A minibinder series against an archaeal ABC transporter ATP-binding protein

A lone phenylalanine, carried on a strand, distinguished the binding site on the target, an ABC transporter ATP-binding protein from Archaea. Elsewhere the site mixed leucines with arginines, histidines and polar loop residues.

Target sequence: MLSTGVCGSGKGRAERRLPDQRTDSGYPEYAIEAEGLSMSFGDVKAVDGIDLKVARGELFGLLGPNGAGKTTTIRMLTTLLHPDSGRIKVEGMDASSQVYGIRGRIGVVQQHISLDKDISVRENLMHHAKLHKVPRPERAPRMDGIISLLGLEPYLGKLVSDLSGGWKKRTAIACSLIHAPSVLFLDEPTTGLDTQSRHLLWDIIQDLNREGTTIILTTHYMEEAEALCDRVALISRGRIVADDTPRNLCAGLGNIAVIHASAAGRDYRFFDTRTEAKAFADTLGAEEDSVSIRKTRLEDVFLEMTGRMAGTGPGGPAE

Starting binder, a 63-residue design with three helices: GEEWERLLKVMQRILRIVPRGEEPDPKDVDDMQAEFQRLLKEQKLTPEEEQKGLVILDMILGF

Co-folded model of the target and the binder:
């Protein structure tokens, strides 16, 4: 599907925009606004003063390692947890007092699937339609549309417990969409999936966003954030350390990385252009076969913002 | 532990209302959520108990 020789699925992707007309229609400019969010568990500050804003129609990623605060942040944004301090608005509604209004506008897919494993895919969809009070005449048409969107036709009669992880995830997404939310939260949506299943889910996520759904996802996979997200926030130790487009984050470091492997470890240098990178690489000596040049990645940005590679971090001796 | 077992009974009681198409009393949901969050913050739940509680809470708040 990502083939450069076939334009069949690509025509909507290049034209996807964050339309500014959303700000003049009475809808809030931001789907999510969070200010000074904090949350502790015992002595651990899992989230420590997070500010973030997600525009309507945006595909936004919260990117960082496990334990950085991603899941706790999403649980607060989705009203599963109340923050220790700070404020949240979702679709213009205050999360401290308008929980049920917010829950009607959002879909949530947690890392651990919240489906009834002992009933079929179809039964889970119908139960969610009833839970969200989808009007009776609309239930079947809405279910049919979502089933088609997510390719679930062959699996409708199967118990959720019998599905592969990828199909469980698709079913969870389907159930989260039955009430037609304007915002979708995905917590680590592709963790544990094989490469093909992950890329198929990426296509679904992009199609949902192209149709106007605001999407907030968490991930620790840098490639996923680079492939999917309009903007990312890099989170480390409960704090946002950078928040921009993947392109701007990489360009801010330097577009091209030169990696030099030596007896002391790997050294990274960043340059704006390939010409500058090659000139520097040439100064390292022709006899060094351990020099490589590549495009800067989000992983490079994250490591630079939070500390260098193991053994070179700003915190002192080898980490 | 004992606190989790009491909370789980409350969660399951609330969840029985959901299939009947009735809305749970908002106060009961708020009290249940506050107690679940207290146990989480005090680190009194195993990972399995935490996961089960989050799944149930997500289902209840899906109204």
């Amino acid at each position: 599907m990502l083939s450069t020789g076939v334009c069949g699925s690509g025509k909507g992707r290049a034209e996807r925009r964050l339309p500014d007309q959303r700000t003049d229609s009475g809808y809030p400019e931001y789907a999510i606004e969070a200010e000074g969010l904090s949350m502790s568990f015992g002595d651990v500050k899992a989230v420590d003063g997070i500010d973030l804003k997600v525009a309507r129609g945006e595909l936004f990623g919260l990117l960082g390692p496990n334990g950085a605060g991603k899941t706790t942040t999403i649980r607060m944004l989705t009203t599963l947890l109340h923050p220790d301090s700070g404020r949240i608005k979702v679709e213009g509604m205050d999360a401290s007092s308008q929980v049920y209004g917010i829950r009607g506008r959002i879909g949530v897919v947690q890392q651990h699937i919240s489906l009834d494993k002992d009933i079929s895919v179809r039964e889970n969809l119908m139960h969610h339609a009833k839970l969200h009070k989808v009007p009776r005449p609309e239930r079947a048409p809405r279910m049919d549309g979502i089933i088609s969107l997510l390719g679930l036709e062959p699996y409708l009669g199967k118990l959720v417990s019998d599905l592969s992880g990828g199909w469980k995830k698709r079913t969870a997404i389907a159930c989260s969409l039955i009430h037609a939310p304007s915002v979708l939260f995905l917590d680590e949506p592709t963790t544990g999936l094989d490469t093909q299943s992950r890329h198929l889910l990426w296509d679904i996520i992009q199609d949902l966003n192209r149709e106007g759904t605001t999407i907030i996802l968490t991930t620790h996979y840098m490639e996923e954030a680079e492939a999917l997200c309009d903007r990312v926030a890099l989170i480390s130790r409960g704090r946002i350390v950078a928040d921009d487009t993947p392109r701007n984050l990489c360009a801010g470091l330097g577009n091209i990385a030169v990696i030099h492997a030596s007896a002391a470890g790997r050294d990274y240098r960043f340059f704006d252009t390939r010409t500058e990178a090659k000139a520097f690489a040439d100064t390292l000596g022709a006899e060094e076969d351990s020099v490589s040049i590549r495009k800067t990645r989000l992983e490079d940005v994250f490591l630079e913002m939070t500390g260098r590679m193991a053994g070179t971090g700003p915190g002192g001796p080898a980490e | 532990g004992e606190e989790w077992e009491r909370l789980l009974k409350v969660m399951q009681r609330i969840l029985r209302i959901v299939p009947r198409g009735e809305e749970p009393d908002p106060k009961d949901v708020d009290d249940m959520q506050a107690e679940f969050q207290r146990l989480l913050k005090e680190q009194k739940l195993t990972p399995e108990e935490e996961q089960k509680g989050l799944v149930i809470l997500d289902m209840i708040l899906g109204f």

All structures and effects on binding were computed with a model, and none was measured. Each step mutated the reference, meaning the best design up to that point, and was compared with it.

Step 1. K41E, Q43E and F63L together underperformed the starting design by a wide margin in silico. On helix 2, binder Lys41 had formed a salt bridge with target Asp84 and a hydrogen bond to the backbone of target Ser40. Glutamate lost both and brought a negative charge close to the aspartate. In the binder's loops, Glu43 only grazed target Phe41, and terminal Leu63 lost the packing against target Leu131. Charge repulsion probably contributed, although it was not isolated.

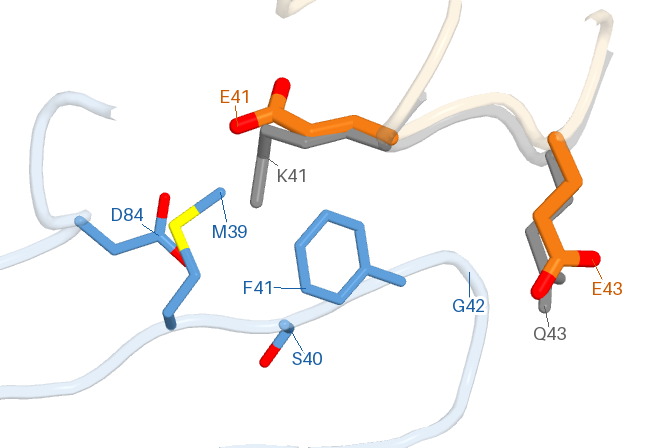
K41E and Q43E near target Ser40, Phe41 and Asp84, with old side chains in gray, new ones in orange and target residues in blue. Here and below, any dashes link polar atoms that lie close in one sampled model; some don't hold up in repeat predictions, and the text doesn't count them.

Step 2. G62H alone was predicted to be helpful and was carried forward. In the binder's terminal loop, glycine had offered only a backbone hydrogen bond to target His132. Histidine kept this, bonded to the backbone of target Thr78, and lay against target Arg103 and Val108, while binder Phe63 gained packing with target His128 and His132. Filling this space apparently outweighed the loss of salt bridges from binder Glu50 and Asp58 to target Arg75 and Arg103, respectively.

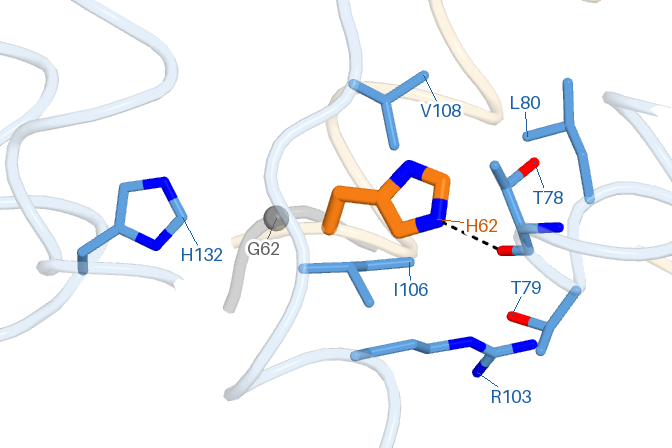
G62H among target Thr78, Arg103, Val108 and His132.

Step 3. The variant carrying Q37L, V55Q and L57W came out far behind in the prediction. Binder Gln37, on helix 2, had bonded to the backbone of target His82, while Val55 and Leu57 of helix 3 had rested on target Ser114 and Leu80. The variant could not be placed reliably, so its contacts were unknown. Leucine's inability to form a side-chain hydrogen bond and the bulk of tryptophan were both possible causes.

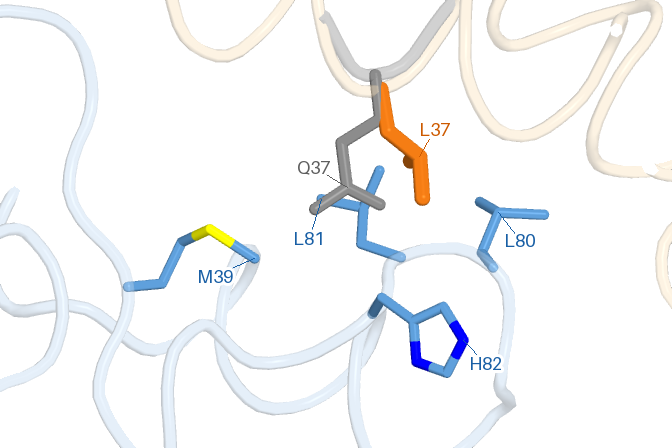
Q37L, overlaid on the reference pose, beside target Met39, Leu81 and His82.

Step 4. With L40V, K41H and Q51T, the design was expected to be a much weaker binder. In the reference, binder Leu40 had touched target Phe41 and Leu81, and binder Gln51 had met target His112. No dependable arrangement of the new complex emerged. Histidine, shorter than lysine and mostly neutral, may have been a poor partner for target Asp84.

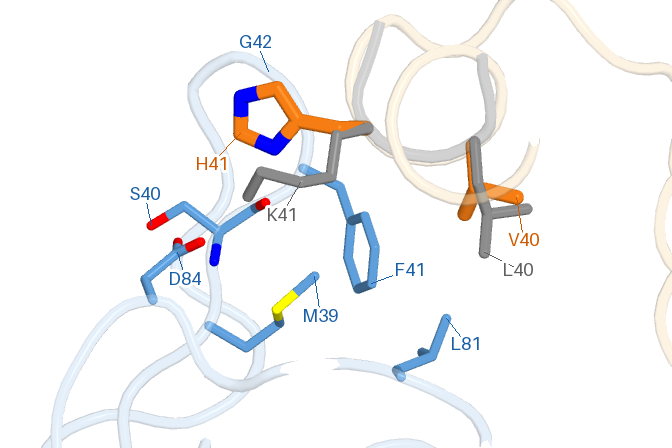
K41H and L40V with target Ser40, Phe41, Leu81 and Asp84.

Step 5. The combination of K41F, L54I and D58L was predicted to be very harmful. On helix 3, binder Ile54 still met target Arg75, and binder Leu58 gained nonpolar contact with target Leu80 and Val108. Phenylalanine at binder position 41, however, gave up the lysine's bonds to target Asp84 and Ser40. The added packing seemingly could not make up for these losses.

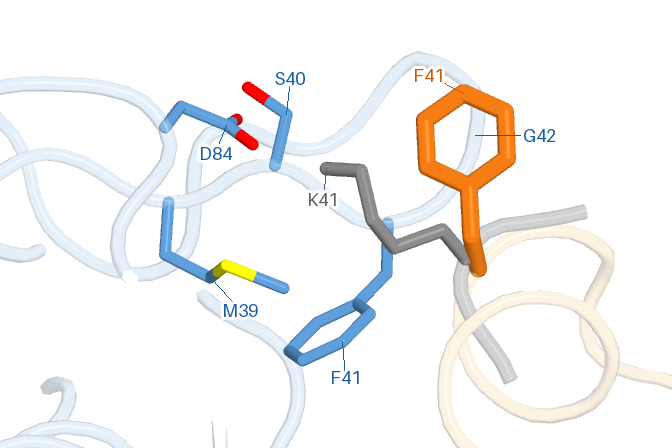
K41F beside target Met39, Ser40, Gly42 and Asp84.

Step 6. L40I, K41E and L61V fell far behind the reference in the prediction. Binder Glu41 again faced the like charge of target Asp84. The branched replacements also reached less of the surface, as binder Ile40 lost target Leu81 and binder Val61 lost target Leu80. The charge reversal shared with step 1 was the likeliest cause.

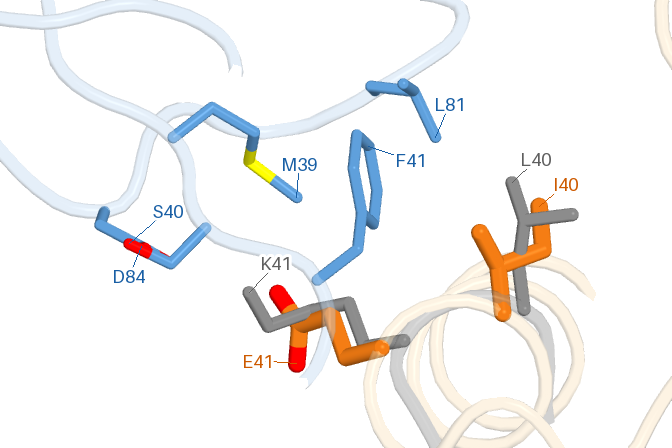
K41E and L40I near target Phe41, Leu81 and Asp84.

Step 7. P19K, H62G and F63Y outperformed the reference in silico, and all three were carried forward. Binder residue 63 moved from target His128, Leu131 and His132 into the area vacated by binder His62. There the tyrosine hydrogen-bonded to target Thr79 and the Thr78 backbone, and nestled against target Leu80, Arg103, Ile106 and Val108. As in step 2, a ring bearing a polar group appeared to suit this area. On helix 1, binder Lys19 formed a salt bridge with target Asp116, whereas proline had only brushed target Leu131, so the credit could not be assigned to one mutation.

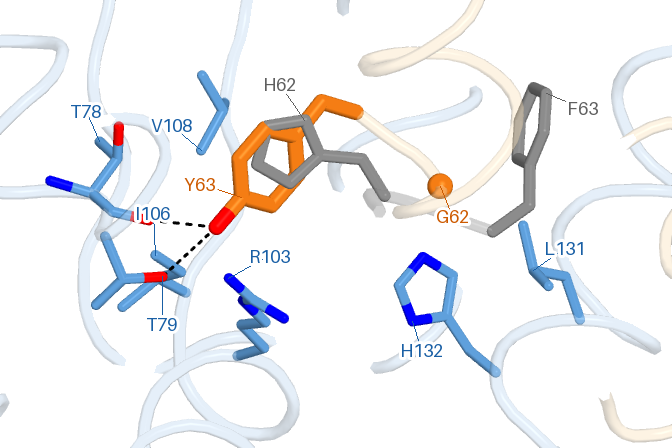
F63Y and H62G, with the old binder overlaid on the new pose, among target Thr78, Thr79, Arg103, Val108 and Leu131.

Step 8. V18Q, Q33I and Q37R gave a design expected to be a weaker binder. Binder Gln18 kept the valine's contact with target Leu131. On helix 2, Ile33 lost the glutamine's hydrogen bonds to target Arg103 and the backbone of target Thr79 and Leu80. Binder Arg37 took over those backbone partners, but gave up its bond to target His82 and approached the positive charge of target Arg103. Lost bonds and repulsion plausibly both mattered.

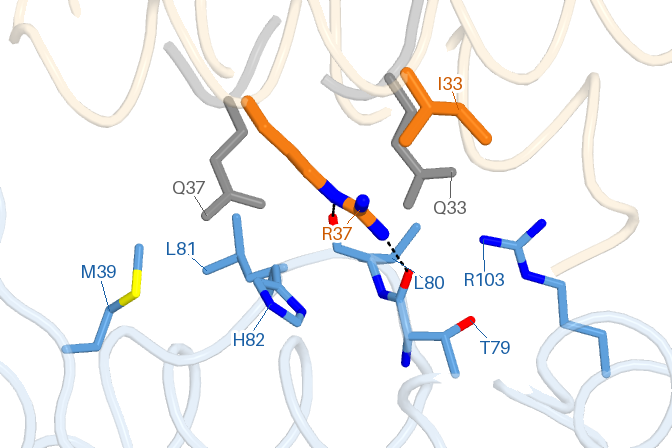
Q37R and Q33I with target Thr79, Leu80, His82 and Arg103.

Step 9. Introducing K19Y, Q33E and K41F made the design underperform severely in silico. These mutations removed the binder lysines that had paired with target Asp116 and Asp84, along with the hydrogen-bond donor of binder Gln33. The modelled complex was too uncertain to show what replaced these interactions, so their loss remained only a likely explanation.

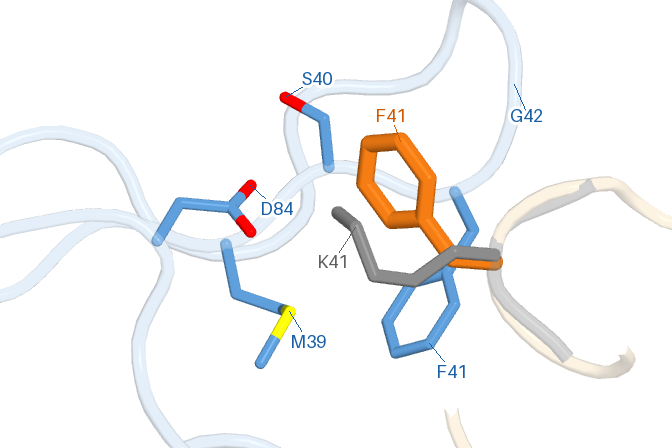
K41F, overlaid on the reference pose, near target Ser40, Phe41 and Asp84.

Step 10. P26K, L54F and D58G came out ahead in the prediction, and this variant became the reference. Binder Phe54 kept the leucine's contact with target Arg75, reached target Leu81, and bonded through its backbone to target Gln110. Binder Lys26 stayed against target Tyr100, while binder Gly58 gave up hydrogen bonds to target Gln110, His112 and Ser114. Nearby, binder Gln51 gained a bond to target His112, and binder Met59 settled on target Ser114. A larger side chain one turn from a smaller one may have seated helix 3 better.

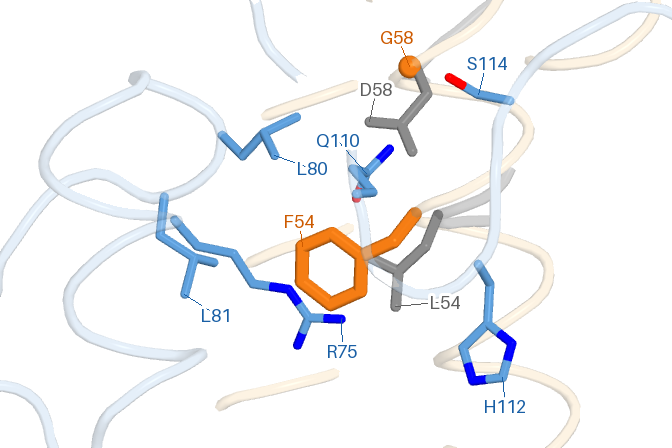
L54F and D58G beside target Arg75, Leu81, Gln110 and Ser114.

Step 11. L61F was predicted to be harmless but offered no clear gain, and it was not kept. At the end of binder helix 3, phenylalanine retained the contact with target Arg103 and added target Leu80. The position evidently had room for a ring without needing one.

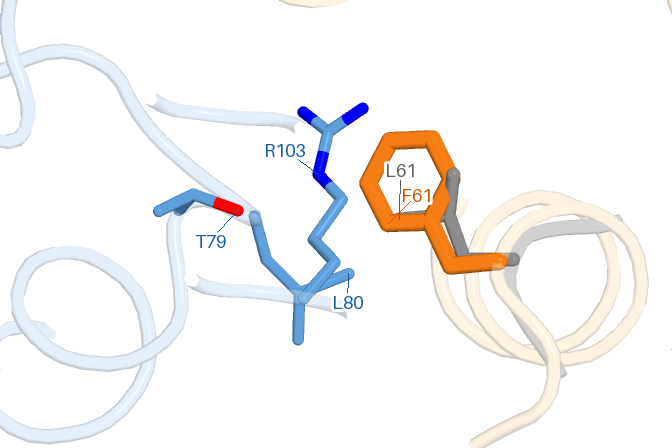
L61F with target Thr79, Leu80 and Arg103.

Step 12. F54Y came out about level with the reference in the prediction, so phenylalanine stayed. Tyrosine made the same contacts with target Arg75, Leu81 and Gln110, which suggested that its hydroxyl added little.

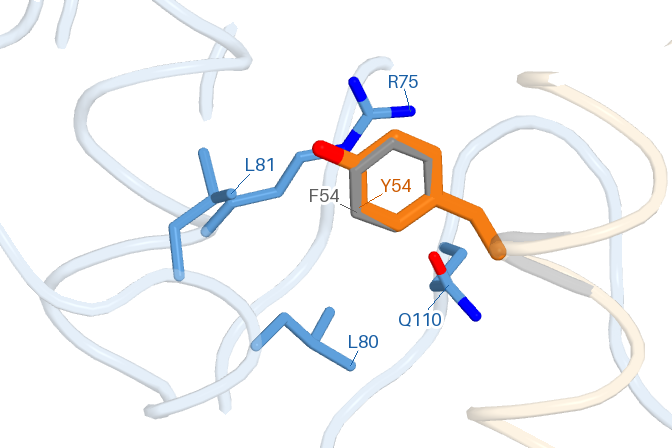
F54Y near target Arg75, Leu81 and Gln110.

Step 13. D30E, V55S and L61F performed much like the reference in silico and were not adopted. Binder Glu30 lost the aspartate's hydrogen bond to target Tyr100, and binder Ser55 lost the valine's packing against target His112 and Ser114. Binder Phe61 again reached target Leu80, and binder Tyr63 added contacts with target Ile106 and His128. Either the lost contacts mattered little or the gains offset them.

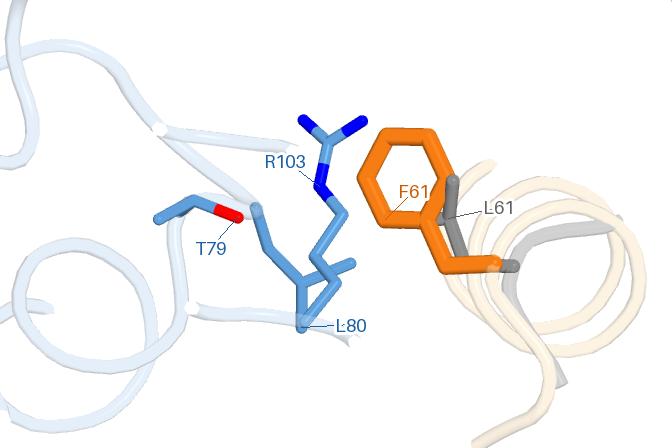
L61F beside target Thr79, Leu80 and Arg103.

Step 14. L40I left predicted binding about the same, and leucine was retained. Both isomers lay against target Phe41. This tolerance suggested that L40I had not driven the result of step 6, although the reference had since changed.

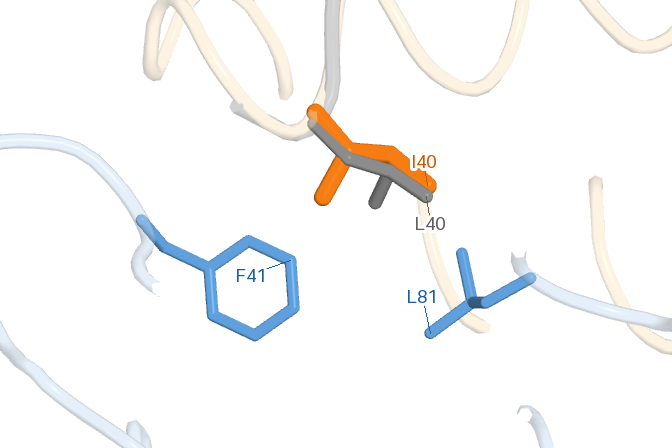
L40I with target Phe41 and Leu81.

Step 15. Q37T, L61E and Y63Q were together predicted to be harmful. Binder Glu61 gained a salt bridge with target Arg103, but the shorter binder Thr37 lost the bond to the backbone of target His82. Binder Gln63 still touched target Leu80 and Val108 but lacked the tyrosine's hydrogen bonds to target Thr78 and Thr79. The new charge pair apparently did not compensate.

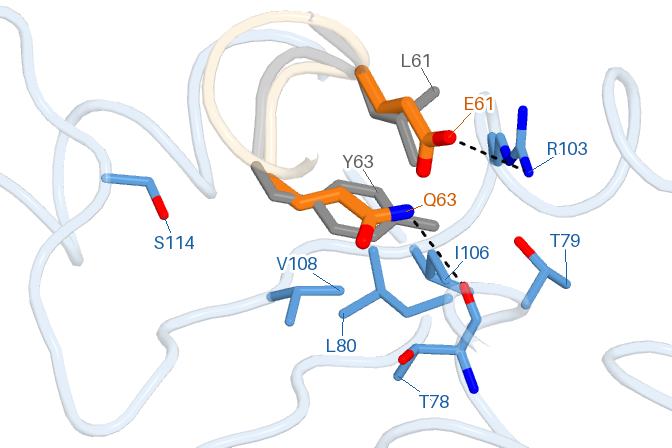
Y63Q and L61E among target Thr78, Thr79, Leu80, Arg103 and Val108.

The best design overall was that of step 10, which was expected to be a much stronger binder than the start. It carried P19K, P26K, L54F, D58G and F63Y, with position 62 back at glycine.

Final sequence: GEEWERLLKVMQRILRIVKRGEEPDKKDVDDMQAEFQRLLKEQKLTPEEEQKGFVILGMILGY

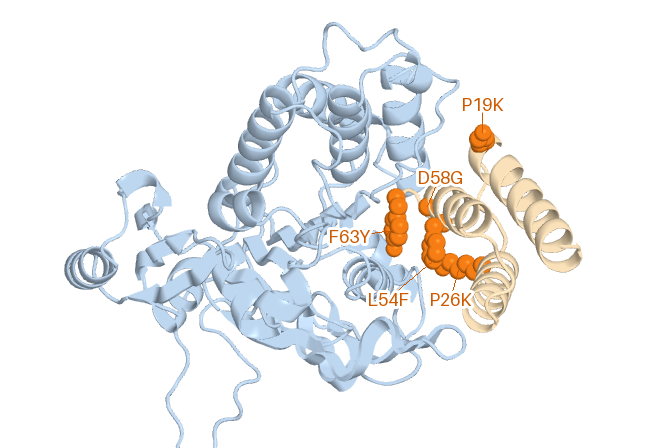
The final complex, with the target in pale blue, the binder in pale orange and side chains that differ from the start as orange spheres.

Taken together, the predictions favored a binder whose helix 2 offered hydrogen bonds to exposed target backbone: Gln33 to target Thr79 and Leu80, Gln37 to target His82, and Lys41 to target Ser40, with the lysine's charge beside target Asp84. Every variant lacking that lysine fell far behind, and every variant lacking either glutamine also underperformed, although none of these residues was mutated alone. The predictions also favored a hydrogen-bonding ring near target Thr78 and Val108, supplied by binder His62 or, in the best design, by Tyr63 following Gly62. Favored combinations further included a lysine at binder position 19 facing target Asp116, and an aromatic residue at binder position 54 against target Arg75 and Leu81, accompanied by Gly58. Binder position 40 accepted leucine or isoleucine, and position 61 leucine or phenylalanine. The predictions argued against placing like charges near target Asp84 or Arg103, and against trading the polar contacts of helix 2 for nonpolar bulk.